The starting design is a nanobody that lies against a largely helical surface of its target, a DUF7674 domain-containing protein from Sphingobacteriaceae. CDR3 supplies much of the contact, framework side chains extend the interface, and CDR1 and CDR2 each bring a glutamate up to the same target lysine. All structures and binding effects described here are computed predictions, not measurements.

Target sequence: MNKINQDEIPDIISAEIPEIKREISELSRENLAGALQVVVSYIRDRITVHEIAKVIYSISLVGWIYNCGNERVKDLIENLFVRSFNGMRKLCSQYEWGLIEKRIPIKLLTVYTKQQY

Starting nanobody: QVQLQESGGGLVQAGDSLRLSCAASGRTSSIYEMGWFRQAPGKEREFVAGIEWSDGSTHYADFVKGRFTISRDNVKNTVYLQMNSLKPEDTAVYYCAAEVLFPRGRVPLPDNYWGQGTQVTVSS

Co-folded model of the target and the binder:
Amino acid sequence: MNKINQDEIPDIISAEIPEIKREISELSRENLAGALQVVVSYIRDRITVHEIAKVIYSISLVGWIYNCGNERVKDLIENLFVRSFNGMRKLCSQYEWGLIEKRIPIKLLTVYTKQQY
Amino acid sequence: QVQLQESGGGLVQAGDSLRLSCAASGRTSSIYEMGWFRQAPGKEREFVAGIEWSDGSTHYADFVKGRFTISRDNVKNTVYLQMNSLKPEDTAVYYCAAEVLFPRGRVPLPDNYWGQGTQVTVSS
């Protein structure tokens, strides 16, 4: 039941995905949409080099942020991050997407499946 | 670390009811949420129902709201899906899923476990 403030999210992302720390630090702390887009770009890059474990880890992190975030955070994740899943999927082989999909946090997967209709 | 076993599937006629069960075993103390997904042949897996372990809140897909009810037994670490007024469109393999939190890095991260699925077939 740990809630987080929107302004904590860039530090959390930087700590858990250090490869994008510099890009995150260049954003204002209020720019959660920009931070999520950096994570989307990172995930897409990891897919192209077949680092699927890092993809799963990054999606899990956003799932935790979704669980702990307020309504604004949840709305941004749903409408930006989860909306990006189809673009990620297109970069994957069928096998790779199968591995990722099984590990998508349940609440994000729920949003994704609702968005397909 | 967590094993899920579904049961209760079968062949029924339109209008019938079925009750699916999913028993969790292994390291179940970290289960945060459990739920049901389904996949029909040639279709993508889709969410059916979920239940949060902390407060028992339930969530349903729009297509099953009103006909299906998810419930839990915390002592048995089991979730149930009561499916009423079944339609041929409900024919699918139903998968149980559990979301577990593990401490990794600086925050606890969710991870999923899936059962092997149970077939539900609804004839007209």
């Amino acid at each position: 039941m740990n809630k987080i403030n929107q302004d904590e999210i860039p530090d959390i992302i930087s700590a858990e995905i250090p490869e994008i720390k510099r890009e995150i630090s260049e954003l204002s702390r209020e720019n959660l949409a920009g931070a999520l887009q950096v994570v989307v770009s990172y995930i897409r890059d990891r897919i192209t080099v077949h680092e699927i474990a890092k993809v799963i880890y990054s999606i899990s992190l956003v799932g935790w942020i979704y669980n702990c975030g307020n309504e604004r955070v949840k709305d941004l994740i749903e409408n930006l991050f989860v909306r990006s899943f189809n673009g990620m999927r297109k970069l994957c082989s069928q096998y790779e997407w199968g591995l990722i999909e099984k590990r998508i946090p349940i609440k994000l997967l729920t949003v994704y499946t609702k968005q397909q209709y | 670390q967590v094993q899920l076993q579904e049961s209760g599937g079968g062949l029924v006629q339109a209008g019938d009811s079925l009750r699916l069960s999913c028993a969790a075993s292994g390291r179940t103390s970290s289960i945060y949420e459990m739920g049901w997904f389904r996949q029909a042949p040639g279709k993508e897996r889709e969410f059916v129902a979920g239940i949060e372990w902390s407060d028992g809140s339930t969530h349903y897909a729009d297509f099953v709201k009103g006909r299906f009810t998810i419930s839990r037994d915390n002592v048995k670490n089991t979730v149930y899906l009561q499916m009423n007024s079944l339609k041929p469109e409900d024919t699918a393999v139903y998968y149980c899923a559990a979301e577990v939190l593990f401490p990794r890095g600086r925050v606890p991260l969710p991870d999923n476990y899936w059962g092997q699925g149970t077939q539900v077939t609804v004839s007209s």

Numbering runs sequentially along each chain and follows no antibody scheme. In CDR3, the stretch from Val107 to Pro110 covers a helical patch formed by the target's Glu16, Tyr57, Ser60, Leu61 and Trp64. The binder's Glu99, Asn112 and Trp114 hydrogen-bond to the target backbone between Lys102 and Ile106. From the framework, Phe37 rests against target Ile106 and Leu109, and Glu44 forms a salt bridge with target Arg89.

Round 1 tries G105Y in CDR3, and predicted binding is reduced. The glycine only grazes target Glu16 and Tyr57, and the tyrosine finds no lasting contact at all. Nearby, the backbone hydrogen bond from binder Arg106 to target Glu16 goes, as does the bond from binder Asn112 to the backbone of target Lys102. Glycine may allow a loop shape that a large side chain disturbs. The starting design remains the baseline.

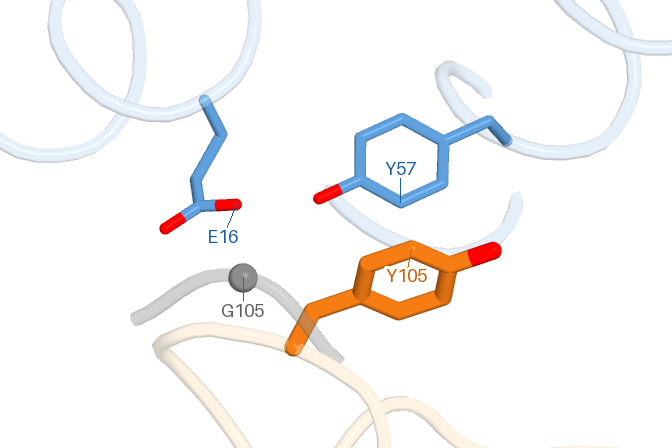
G105Y beside target Glu16 and Tyr57, with the old side chain in gray, the new one in orange and target residues in blue. Only one of the repeated predictions is pictured each time, with dashes for its possible hydrogen bonds; some don't hold up in repeat predictions, and the text doesn't count them.

Round 2 makes the CDR3 swap V107L, which improves predicted binding. Like valine, leucine lies against target Glu16 and Trp64, but it reaches farther and branches one carbon later, which probably fits this surface better. Elsewhere, binder Glu33 gains a salt bridge to target Lys107, binder Glu99 bonds to that lysine's backbone, and binder Phe47 meets target Lys114. Binder Arg106 gives up its packing and backbone bond with target Glu16. Leu107 joins the baseline.

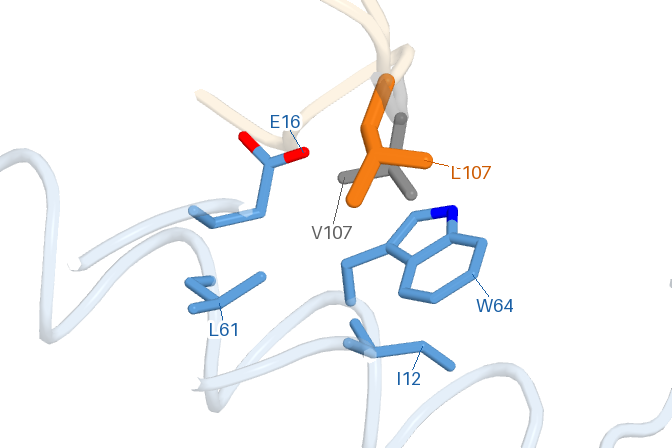
V107L among target Ile12, Glu16, Leu61 and Trp64.

With L109I in round 3, two residues along the loop, predicted binding is sharply reduced. The leucine nestles against target Tyr57, Leu61 and Trp64, whereas isoleucine keeps the first two and trades Trp64 for Ser60. Binder Arg104 also loses a hydrogen bond to target Ser60. The two isomers are alike in size and hydrophobicity, so the likely problem is shape, with a branch next to the backbone fitting poorly here.

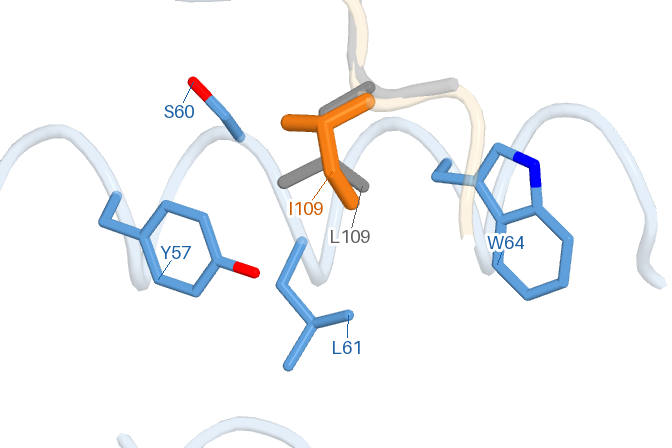
L109I with target Tyr57, Ser60, Leu61 and Trp64.

Round 4 puts A98Y at the base of CDR3 and reduces predicted binding. Alanine and tyrosine both just brush target Ile106, so the ring adds no useful contact. Meanwhile binder Glu99 and Asn112 lose hydrogen bonds to the backbone of target Lys107 and Ile106, respectively, which suggests that the extra bulk unsettles its neighbors.

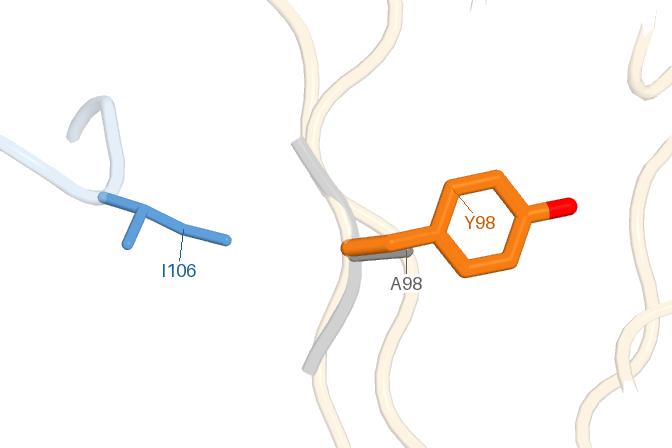
A98Y near target Ile106.

The swap in round 5 is R106Y, also in CDR3, and predicted binding is reduced. In the baseline this arginine forms a salt bridge with target Glu16. Tyrosine is neutral and hardly reaches the glutamate, so it appears to give up a charge pair with little in return.

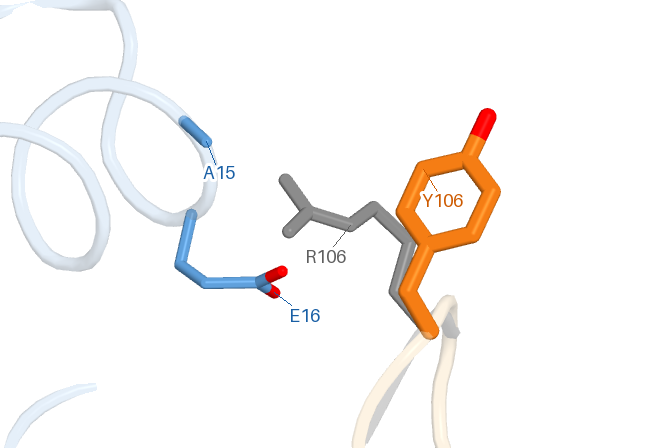
R106Y next to target Ala15 and Glu16.

Round 6 tests L107M, which reduces predicted binding. Methionine keeps leucine's contacts with target Glu16 and Trp64 and extends to Ile12, while binder Asn112 loses its bond to the backbone of target Lys102. Touching more of the target does not necessarily help: a flexible methionine may cost more to hold in place than the extra contact repays.

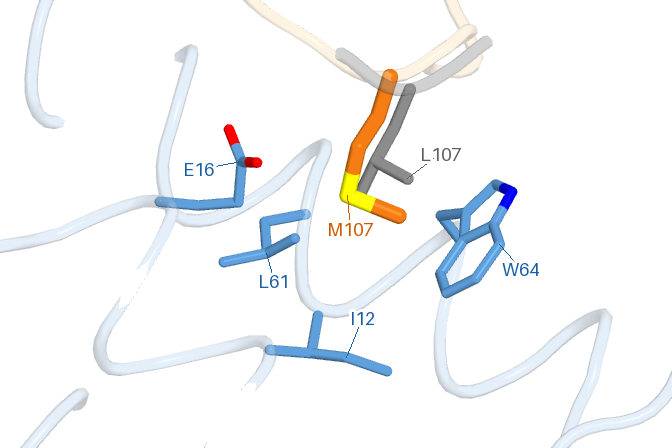
L107M with target Ile12, Glu16, Leu61 and Trp64.

In round 7, N112Y near the end of CDR3 leaves predicted binding greatly reduced. The asparagine hydrogen-bonds to the backbone of target Lys102, Ile104 and Ile106 and sits against Pro105 and Ile106. The tyrosine variant cannot be placed reliably on the target, so its contacts are unknown. A plausible reading is that the ring is too large for a site so close to the target's main chain.

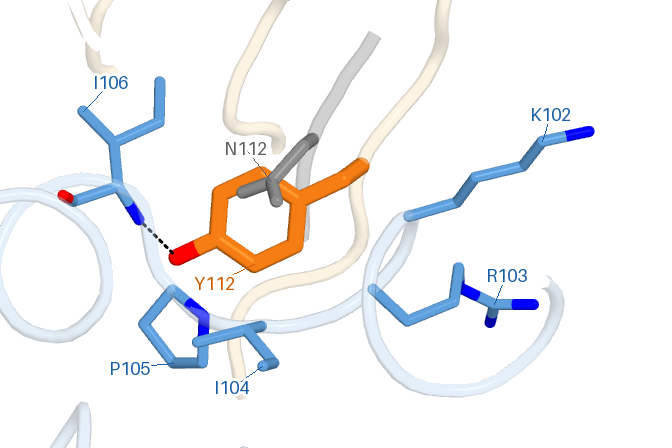
N112Y alongside the target segment from Lys102 to Ile106.

Round 8 moves to CDR2 with E52Q, and predicted binding is essentially unchanged. The glutamate's salt bridge to target Lys107 gives way to a glancing contact, and binder Arg104 and Asn112 lose hydrogen bonds to target Ser60 and Ile106, respectively. The charge pair seems dispensable, perhaps because binder Glu33 also pairs with that lysine. The baseline keeps Glu52.

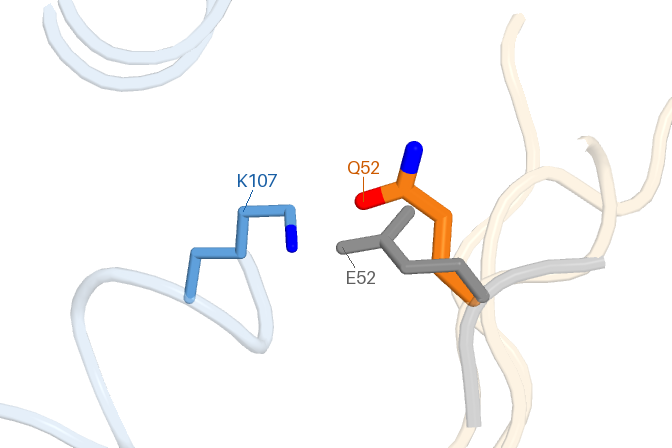
E52Q beside target Lys107.

At the same position, E52F in round 9 reduces predicted binding. Phenylalanine leans on target Lys107 in place of the salt bridge. Binder Glu99 loses its bond to that lysine's backbone, binder Phe47 leaves target Lys114, and binder Arg104 lets go of target Ser60. Since neutral glutamine is tolerated, the bulky, nonpolar ring is a likelier cause than the missing charge.

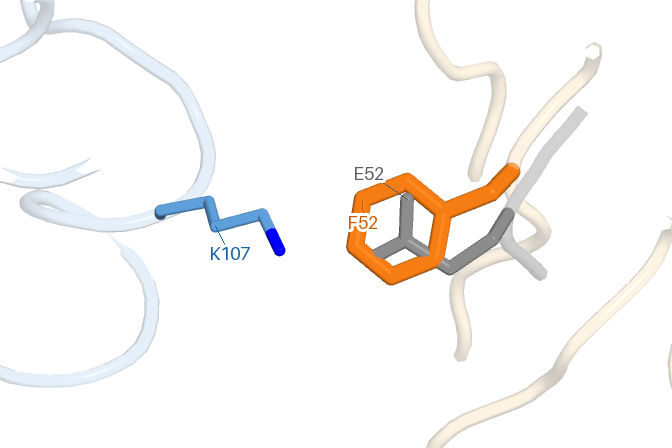
E52F beside target Lys107.

Round 10 brings L107I in CDR3, and predicted binding comes out reduced. Isoleucine touches target Glu16 and Trp64 just as leucine does, but hydrogen bonds from binder Glu99, Arg104 and Asn112 drop away. Valine and isoleucine both branch at the beta carbon, and methionine does not branch at all. Leucine's advantage over all three points to a preference for its particular shape.

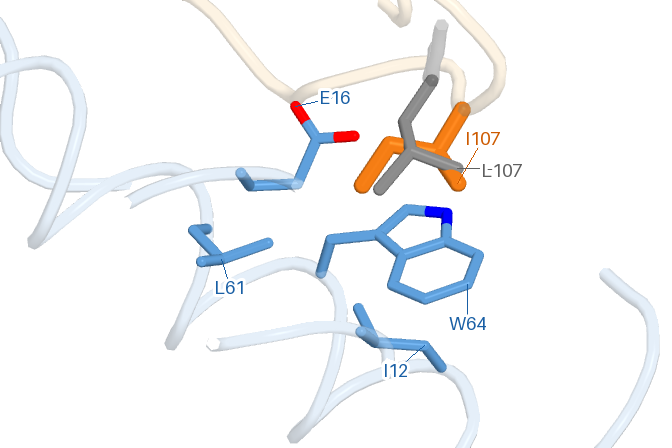
L107I among target Ile12, Glu16, Leu61 and Trp64.

P110Q, the CDR3 swap of round 11, strongly reduces predicted binding. The proline tucks among target Ser60, Gly63, Trp64 and Pro105, and its backbone hydrogen-bonds to Ser60. Glutamine instead bonds to the backbone of target Gly63 and Trp64. Binder Pro108 gains a backbone bond to that tryptophan, while binder Ala97, Glu99 and Arg104 lose contacts. The new polar bonds apparently cannot replace a compact ring that both fills the site and stiffens the loop.

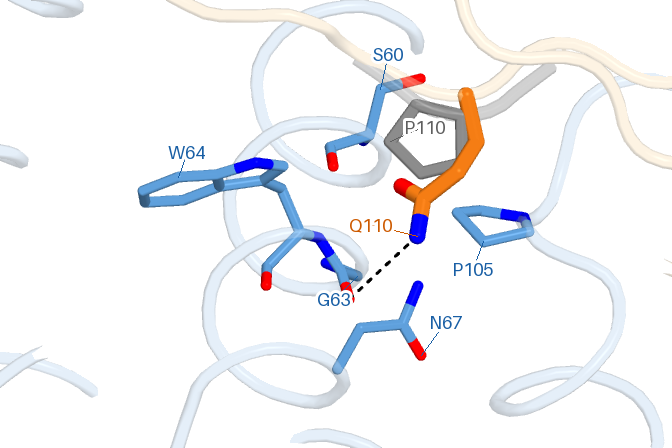
P110Q with target Ser60, Gly63, Trp64, Asn67 and Pro105.

Round 12 introduces E99L early in CDR3, and predicted binding is much reduced. The glutamate lies against target Ile106 and hydrogen-bonds to the backbone of Ile106 and Lys107. Leucine's side chain cannot make those bonds and only skims the isoleucine, and contacts from binder Tyr32, Phe47 and Arg104 disappear too. This stretch of target backbone probably needs a hydrogen-bond acceptor opposite it.

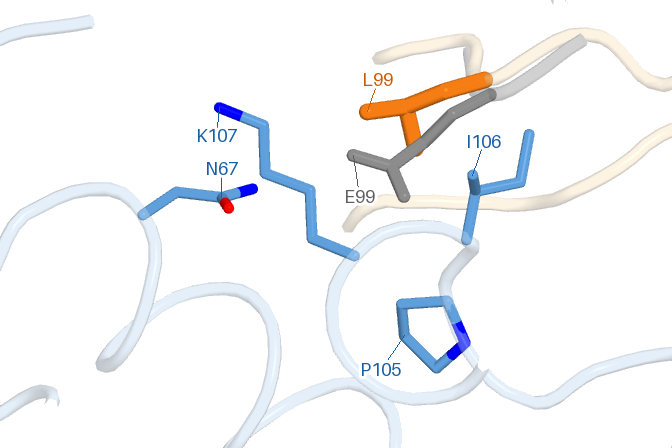
E99L near target Asn67, Pro105, Ile106 and Lys107.

In round 13 the swap is N112V, and predicted binding is improved. Valine gives up the asparagine's hydrogen bonds to the target backbone but stays against target Pro105 and Ile106. Binder Tyr32, Phe47 and Glu99 also lose contacts, so the contacts alone do not explain the gain. A small nonpolar side chain may suit these hydrophobic neighbors better than an amide, which must shed water to be buried. The baseline now carries V107L+N112V.

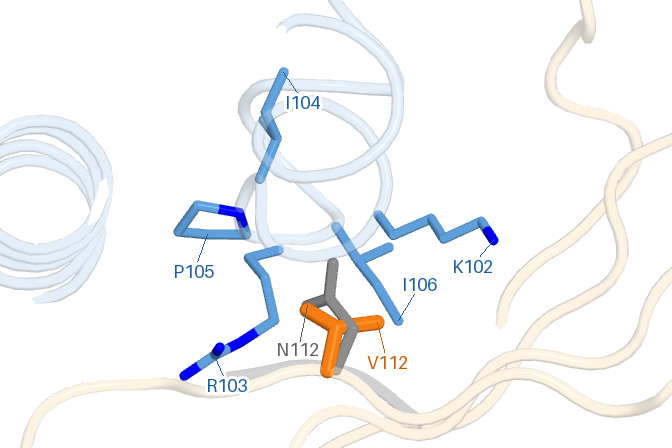
N112V alongside target Lys102, Arg103, Ile104, Pro105 and Ile106.

Round 14 changes the middle of CDR3 with P108Q, giving improved predicted binding. Proline rests on target Trp64, which glutamine scarcely touches, and binder Leu109 and Pro110 lose packing against target Trp64 and Ser60, respectively. The gains lie elsewhere in the loop. Binder Arg104 forms a salt bridge with target Glu16 and a hydrogen bond with target Tyr57, and binder Arg106 pairs with target Glu8. Removing the proline probably frees the loop to bring its arginines to these acidic residues. Gln108 is carried forward.

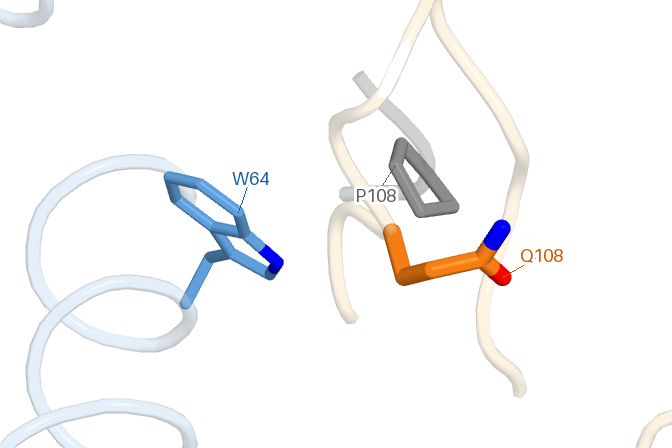
P108Q next to target Trp64.

Round 15 applies V112Y to this baseline, and predicted binding is heavily reduced. Where valine meets target Pro105 and Ile106, tyrosine meets Arg103 and Pro105. Binder Asp111 loses its packing against target Arg103 and binder Pro110 comes away from target Gly63, although binder Leu109 regains target Trp64. Tyrosine fares badly whether it replaces asparagine or valine, which supports a size limit at this position.

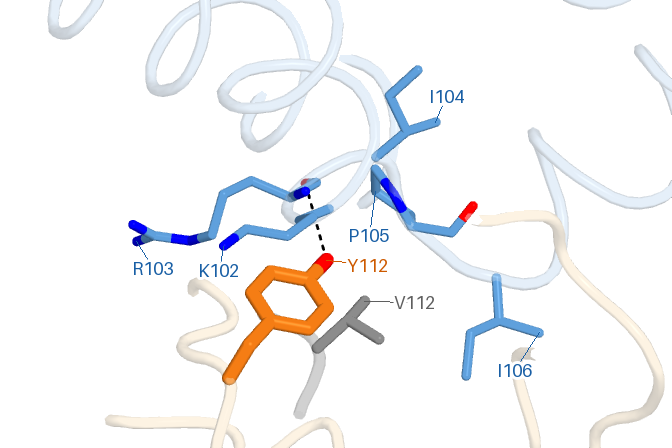
V112Y alongside the target segment from Lys102 to Ile106.

The best design overall is V107L+P108Q+N112V. Its predicted binding is greatly improved over the start, and its interface is modelled with confidence.

Final nanobody: QVQLQESGGGLVQAGDSLRLSCAASGRTSSIYEMGWFRQAPGKEREFVAGIEWSDGSTHYADFVKGRFTISRDNVKNTVYLQMNSLKPEDTAVYYCAAEVLFPRGRLQLPDVYWGQGTQVTVSS

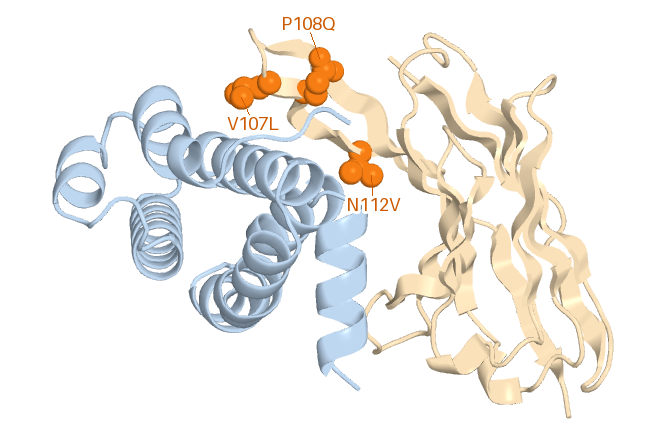
The whole final complex, with the target in pale blue, the binder in pale orange and the side chains changed by V107L+P108Q+N112V as orange spheres.

The predictions favor a binder whose CDR3 closely matches the shape of the patch around target Tyr57, Leu61 and Trp64. On the binder, that means leucine at 107 and 109 and proline at 110. Glycine at 105 and glutamine at 108 seem to serve the loop's conformation, with binder Arg104 and Arg106 pairing with target Glu16 and Glu8. Opposite target Pro105 and Ile106, the preference is for a compact, nonpolar valine at 112 and a glutamate at 99 that can bond to the backbone. The binder's Phe37, Phe47 and Trp114 add aromatic packing, and its Glu33, Glu44 and Asp111 pair with target Lys107, Arg89 and Arg103, though no round tests these positions.

The binder's charge at 52 appears optional, but the predictions disfavor phenylalanine there, as they do tyrosine at 98, 105 or 106 and methionine or isoleucine at 107. The changes most worth avoiding, judged by their predicted cost, are tyrosine at 112, isoleucine at 109, glutamine at 110 and leucine at 99.